# Nanobody substitutions against a DUF2141 domain-containing protein

Target, from Bacteroidota: MKKLSVILSLIACGLGAQSQDLEVVIKNIQNNKGSILVGLFTSKDSFMKEDFRSEKVKASGSEVIVTFRNLPKGDYAISIIHDEDENGEIDSNLFGIPKEGFGFGNDAMGTFGPPSFDKAKISFMGTKKTEVVNLRYM

Starting nanobody, numbered sequentially rather than by an antibody scheme: EVQLVESGGGLVQPGGSLRLSCAASGGTSRSQIRGWFRQAPGKEREFVAAIDFSDGETAYADSVKGRFTISADNSKNTAYLQMNSLKPEDTAVYYCAKQRNGFYLDWGQGTLVTVSS

Backbone model:
Amino acid sequence: MKKLSVILSLIACGLGAQSQDLEVVIKNIQNNKGSILVGLFTSKDSFMKEDFRSEKVKASGSEVIVTFRNLPKGDYAISIIHDEDENGEIDSNLFGIPKEGFGFGNDAMGTFGPPSFDKAKISFMGTKKTEVVNLRYM
Amino acid sequence: EVQLVESGGGLVQPGGSLRLSCAASGGTSRSQIRGWFRQAPGKEREFVAAIDFSDGETAYADSVKGRFTISADNSKNTAYLQMNSLKPEDTAVYYCAKQRNGFYLDWGQGTLVTVSS
Repeated sequence: MKKLSVILSLIACGLGAQSQDLEVVIKNIQNNKGSILVGLFTSKDSFMKEDFRSEKVKASGSEVIVTFRNLPKGDYAISIIHDEDENGEIDSNLFGIPKEGFGFGNDAMGTFGPPSFDKAKISFMGTKKTEVVNLRYM
Repeated sequence: EVQLVESGGGLVQPGGSLRLSCAASGGTSRSQIRGWFRQAPGKEREFVAAIDFSDGETAYADSVKGRFTISADNSKNTAYLQMNSLKPEDTAVYYCAKQRNGFYLDWGQGTLVTVSS
């Protein structure tokens, strides 16, 4: 029922969030070991450190979809980690380049670390949105 | 959560030497990789050197190979950067960093190195 969603969207202004789904389509999955971890971050200071929301899906096929339901309006940086051994961390070389799959919103890239929050962020306007992220394996 | 404290920066003549220290405390990551980066005014932060405390493996930027040596003292959870044959182009703020979640996410405040006559 559309009316209940409208009520929820105004809690900050008197209604609950009128959230729509953010779909993150993860492409270029090169093996099906472990899980794909998707994190959403709301600030430069928290980026890559403390997610606002996260979702985990089994690595399967070459492409998976992760859905963030009832997401408030705002800017969100997206990070994706292919956690092949399910230890919650990704292995990297001494330069800080992951040895397992990774990706960021806007397909952003950093030089010797993640891209900036601003380069990896998307604007979610409270309507259904699909963001495609291509995993990289170095 | 993790605290990284750099020390040892200062003013030095070309051809001189400095030793930087980076002491780490706190944090929950099991990564044992510590790196040094630098940022000159108006330039992007660049990689200098890194060491894996677990096996002593090291890596260096081409611009510092043969002049800089990174080392680790596991008992003090401290990395050192011995910088020899310093040049004016080595002038920068030097940052210690530690890997977490596959990336260099934890950074010190930086220590200024100025190489000038």

The target site is mostly loops (M48–K49, E89–P98 and T111–P114), plus strand residues F102 and F104. The binder meets target L94, F95 and F112 with CDR1, CDR2 and framework side chains, while CDR3 supplies hydrogen bonds and further nonpolar contacts. All structures here are models and all binding effects are predicted from them, not measured.

## CDR3 and the surrounding loops

With R30K/F103H, the binder's predicted hold on the target loosens. In CDR1, K30 rests against target E89, which R30 only grazed. In CDR3, H103 keeps target P98, G113 and P114 but loses M48 and F104. A smaller, more polar ring probably suits this greasy pocket less, though neither substitution is tested alone.

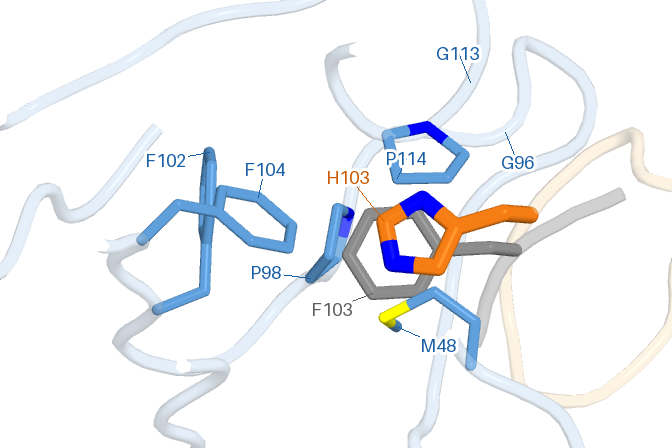
F103H near target M48, P98, F104 and P114, with the old side chain gray, the new one orange and target residues blue. Here and below, any dashes link polar atoms that lie close in one sampled model; a bond that most other predictions lack is treated as absent in the text.

Where E57L/L105Y is made, predicted affinity drops sharply. CDR2 position 57 touches target L94 either way. CDR3's Y105 still reaches target K49 and P114, but loses leucine's M48 contact and backbone hydrogen bond to K49. Binder F47 also leaves target F112, so the bulkier ring may be shifting the fit.

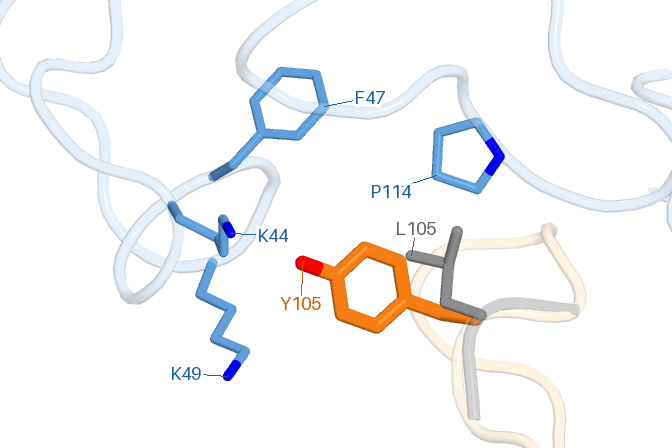
L105Y near target K49 and P114, with the old binder laid onto the new pose.

Judged against the working design, still the starting sequence, S29G/G102R has a far looser predicted hold. The mutant cannot be placed reliably. CDR1's S29 had no steady contact, whereas CDR3's G102 hydrogen-bonded to target S92 through its backbone, making the large arginine the likelier culprit.

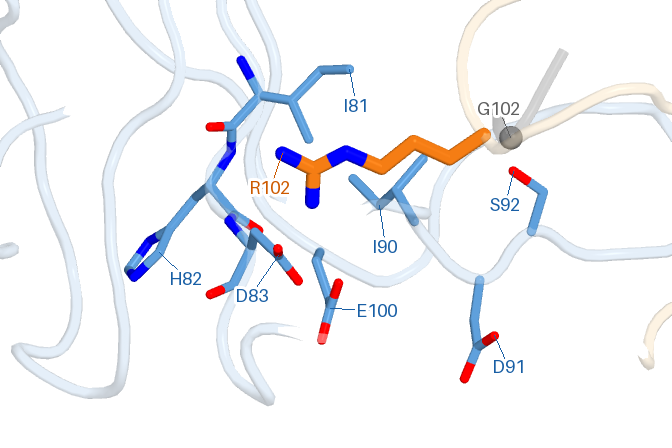
G102R laid onto the earlier design's pose, near target I90, D91 and S92.

## The pocket around target P98

F103W is predicted to leave the binder better able to bind. Tryptophan keeps phenylalanine's contacts with target M48, P98, F104, G113 and P114, and adds I90 and F102. The larger ring appears to fill this hydrophobic pocket more completely, and the mutant becomes the working design.

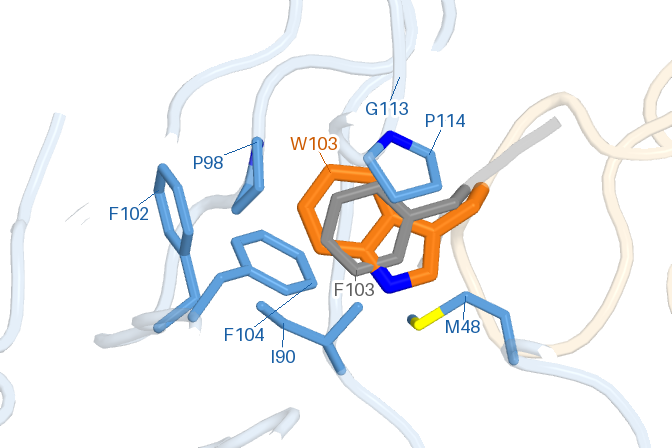
F103W among target M48, I90, P98, F102, F104 and P114.

With E57N/W103G, the modelled hold loosens. N57 only brushes target L94, and glycine gives up the ring's extensive pocket contacts. New hydrogen bonds from binder R100 and Y104 to the backbone of target M48 and F112, respectively, apparently cannot compensate.

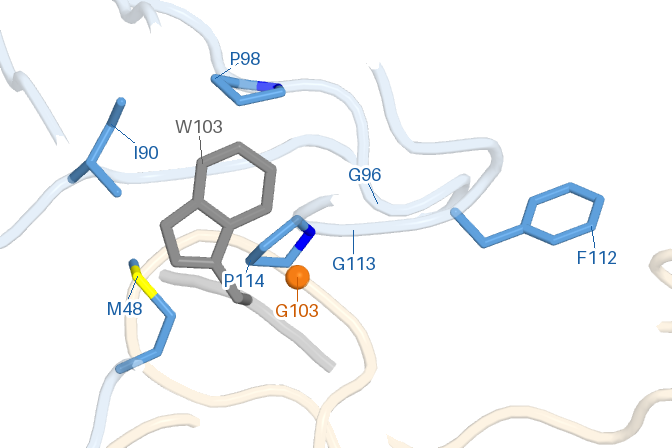
W103G near target M48, I90, P98 and P114.

Where N101L/W103F is made, predicted affinity slips. In CDR3, L101 trades asparagine's hydrogen bond to the target M48 backbone for a bond from its own backbone to E89. Phenylalanine loses target I90. That fits the earlier preference for tryptophan, leaving the separate effect of N101L unknown.

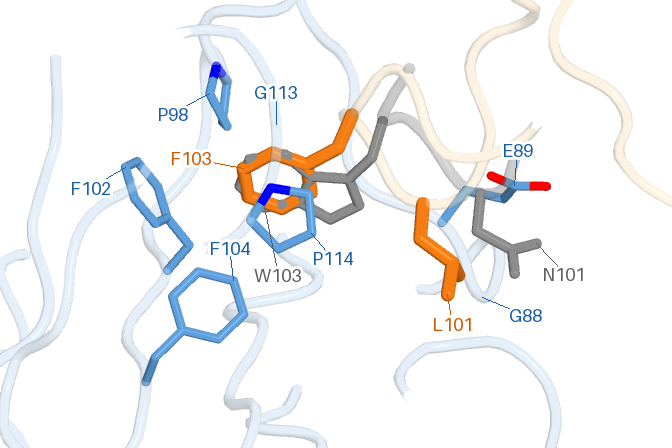
W103F and N101L near target E89, P98, F102 and F104.

## CDR3 on either side of the pocket

Against the working design, G102A has a much looser predicted hold. Glycine's backbone bonded to target S92, but adding just a methyl group leaves no dependable binding pose. Together with the arginine mutant, this suggests that the position lacks room for a side chain or needs a backbone shape that favors glycine.

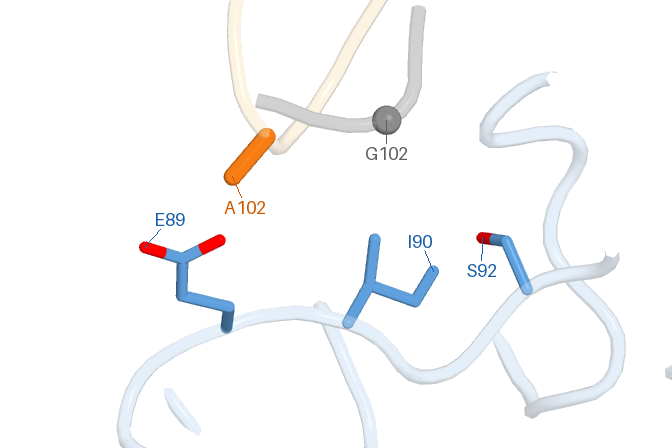
G102A beside target E89, I90 and S92.

L105W is expected to leave the binder far less able to bind. Leucine nestles against target M48 and P114, while the tryptophan mutant yields no trustworthy placement. As with tyrosine, an aromatic ring may be too bulky here.

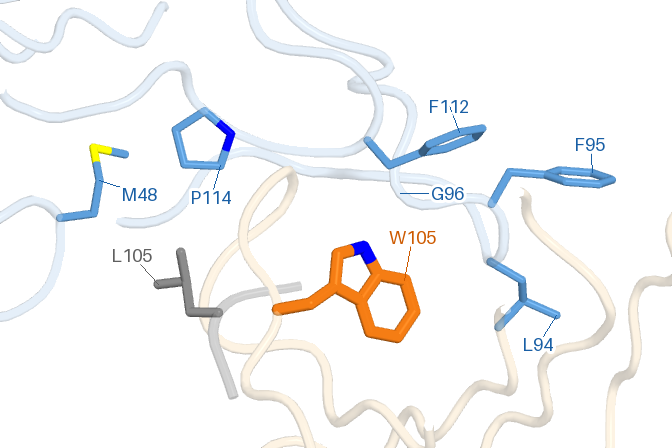
L105W laid onto the earlier design's pose, near target M48, F112 and P114.

With Q99Y, the predicted hold loosens greatly. CDR3's glutamine hydrogen-bonded to the backbone of target N93; tyrosine instead leans on S92 and bonds to its backbone. Binder D106 even gains a salt bridge to target K49. Losing the N93 bond may matter, but the contacts do not explain so large a drop.

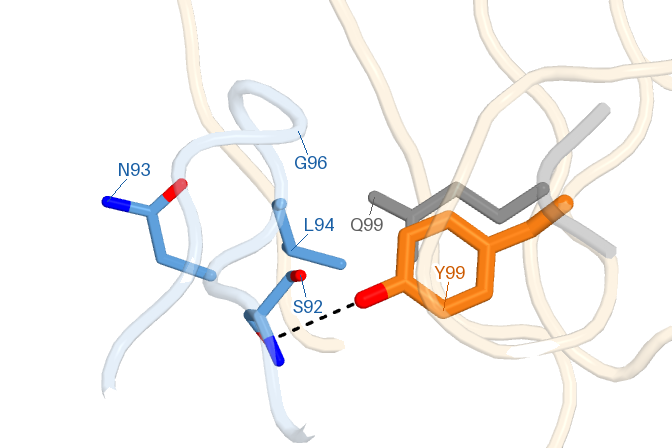
Q99Y beside target S92, N93 and L94.

Where R34M/W103G is made, computed affinity falls. CDR1 position 34 has no steady target contact with either residue. Glycine again vacates the pocket, and binder L105 loses target M48. Both W103G mutants show the same new hydrogen bonds yet fare worse, pointing to the missing ring.

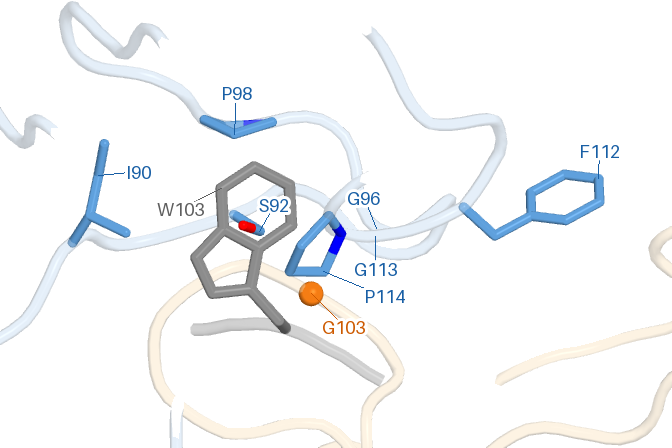
W103G near target I90, P98, G113 and P114.

## CDR2 and CDR3 around target S92–L94

Compared with the working design, A50S/R100L has a far looser predicted hold, and its position on the target is uncertain. CDR2's A50 lay against target L94, and CDR3's R100 against target K49 despite their like charges. Removing that repulsion might sound helpful, but serine also puts a polar group beside a leucine. Either substitution could be responsible.

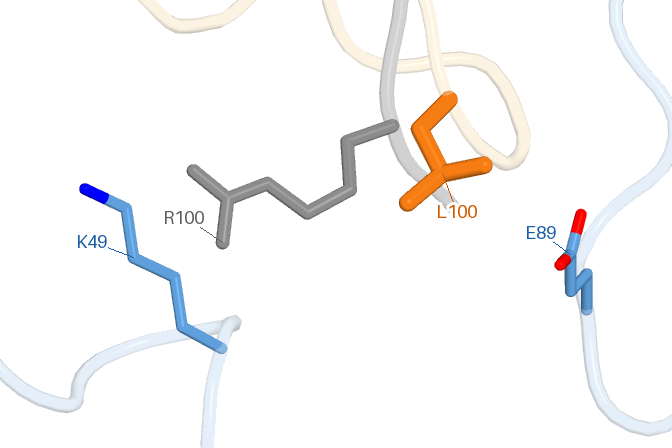
R100L laid onto the earlier design's pose, near target K49 and E89.

G56S/E57D is predicted to leave the binder about as able to bind. CDR2 position 56 still makes no steady contact, and the shorter acid at 57 still touches target L94. Binder R30 gains a salt bridge to target E89 without evident benefit, and neither substitution is kept.

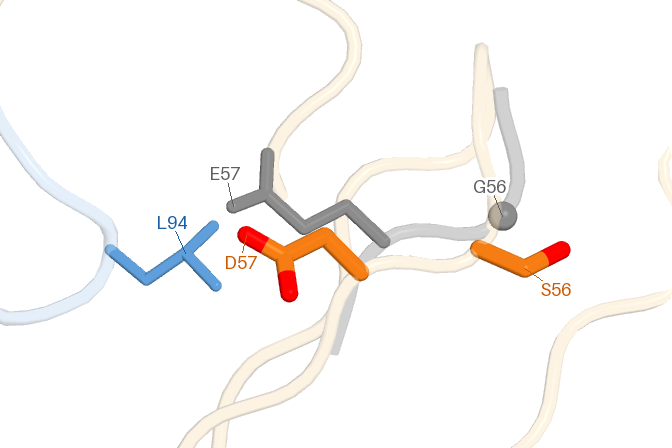
E57D and G56S near target L94.

With Q99E, the modelled hold loosens. Glutamate touches and hydrogen-bonds to target S92 but loses the N93 backbone bond, plausibly because it cannot donate to a carbonyl as glutamine can. Binder G102 also swaps its S92 bond for one to the target I90 backbone.

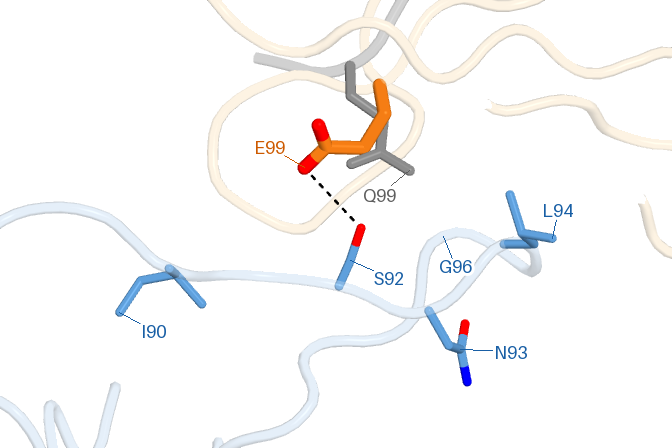
Q99E beside target I90, S92 and N93.

Where T58W/Q99K is made, predicted affinity climbs. Lysine keeps the bond to the target N93 backbone and adds bonds to S92, including its backbone. CDR2's W58, like the threonine, only skims target L94. Binder F47 gains contact with L94, and G102 gains a backbone bond to target E89. Lysine's donor group is the more obvious explanation, but it is not isolated. Both substitutions enter the working design.

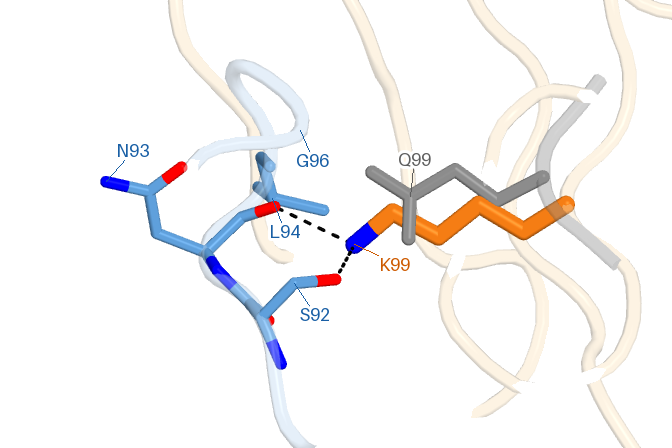
Q99K beside target S92, N93 and L94.

## CDR3 against target M48 and G96

Judged against this new working design, L105W has a much looser predicted hold. Leucine touched target M48, K49 and P114, and tryptophan again leaves the binding mode unresolved. The apparent size limit persists in this background.

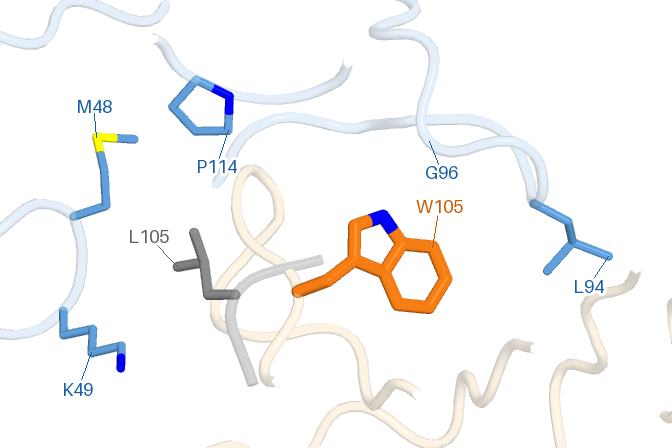
L105W laid onto the earlier design's pose, near target M48, K49 and P114.

Y104E is expected to leave the binder far less able to bind. Tyrosine lay over target G96 and hydrogen-bonded to the L94 backbone, while the glutamate mutant has no reliable pose. Glutamate offers neither a flat ring nor a hydroxyl donor, and its charge probably suits this nonpolar stretch poorly.

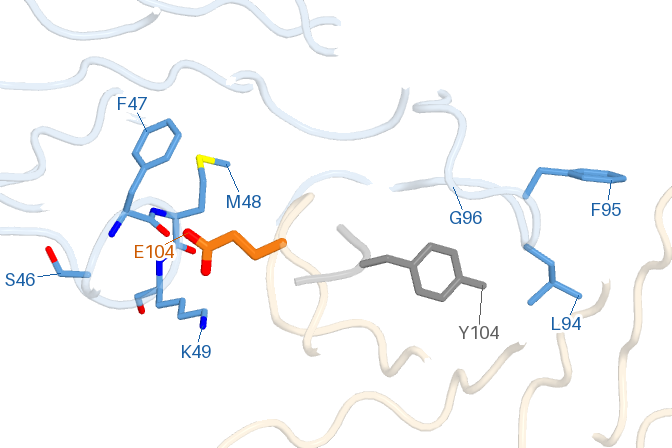
Y104E laid onto the earlier design's pose, near target L94, F95 and G96.

## What the target wants

The best design overall carries T58W/Q99K/F103W. It is predicted to bind better than the start, with moderate confidence in its modelled interface.

Its sequence: EVQLVESGGGLVQPGGSLRLSCAASGGTSRSQIRGWFRQAPGKEREFVAAIDFSDGEWAYADSVKGRFTISADNSKNTAYLQMNSLKPEDTAVYYCAKKRNGWYLDWGQGTLVTVSS

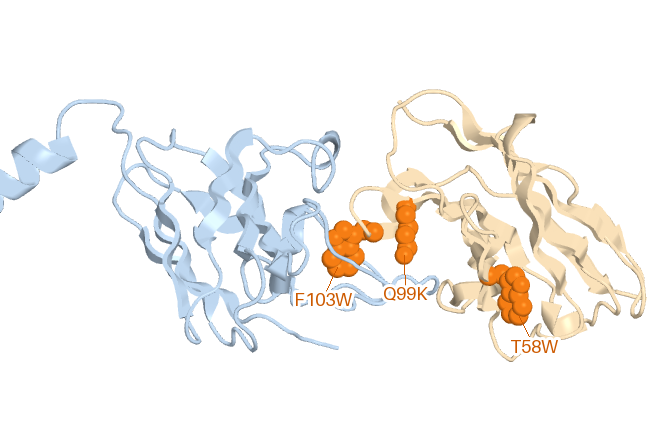
The final complex, with the target pale blue, the binder pale orange and side chains that differ from the start as orange spheres.

The predictions favor a large aromatic at binder position 103, with tryptophan the best tried, filling the pocket lined by target M48, I90, P98, F102, F104 and P114. Around it they favor glycine at 102, tyrosine at 104 and leucine at 105. Position 99 seems to need a flexible donor that reaches the target N93 backbone: glutamine, or lysine as tested alongside W58.

Binder I33, F37, F47, A50 and A59 provide nonpolar cover for target L94, F95 and F112, though their individual importance is untested. Positions 56 and 57 tolerate the conservative pair tried.

The predictions argue against shrinking 103, adding a side chain at 102, placing bulky aromatics at 105 or tyrosine at 99, and putting glutamate at 99 or 104. Extra hydrogen bonds or salt bridges elsewhere do not appear to make up for those losses.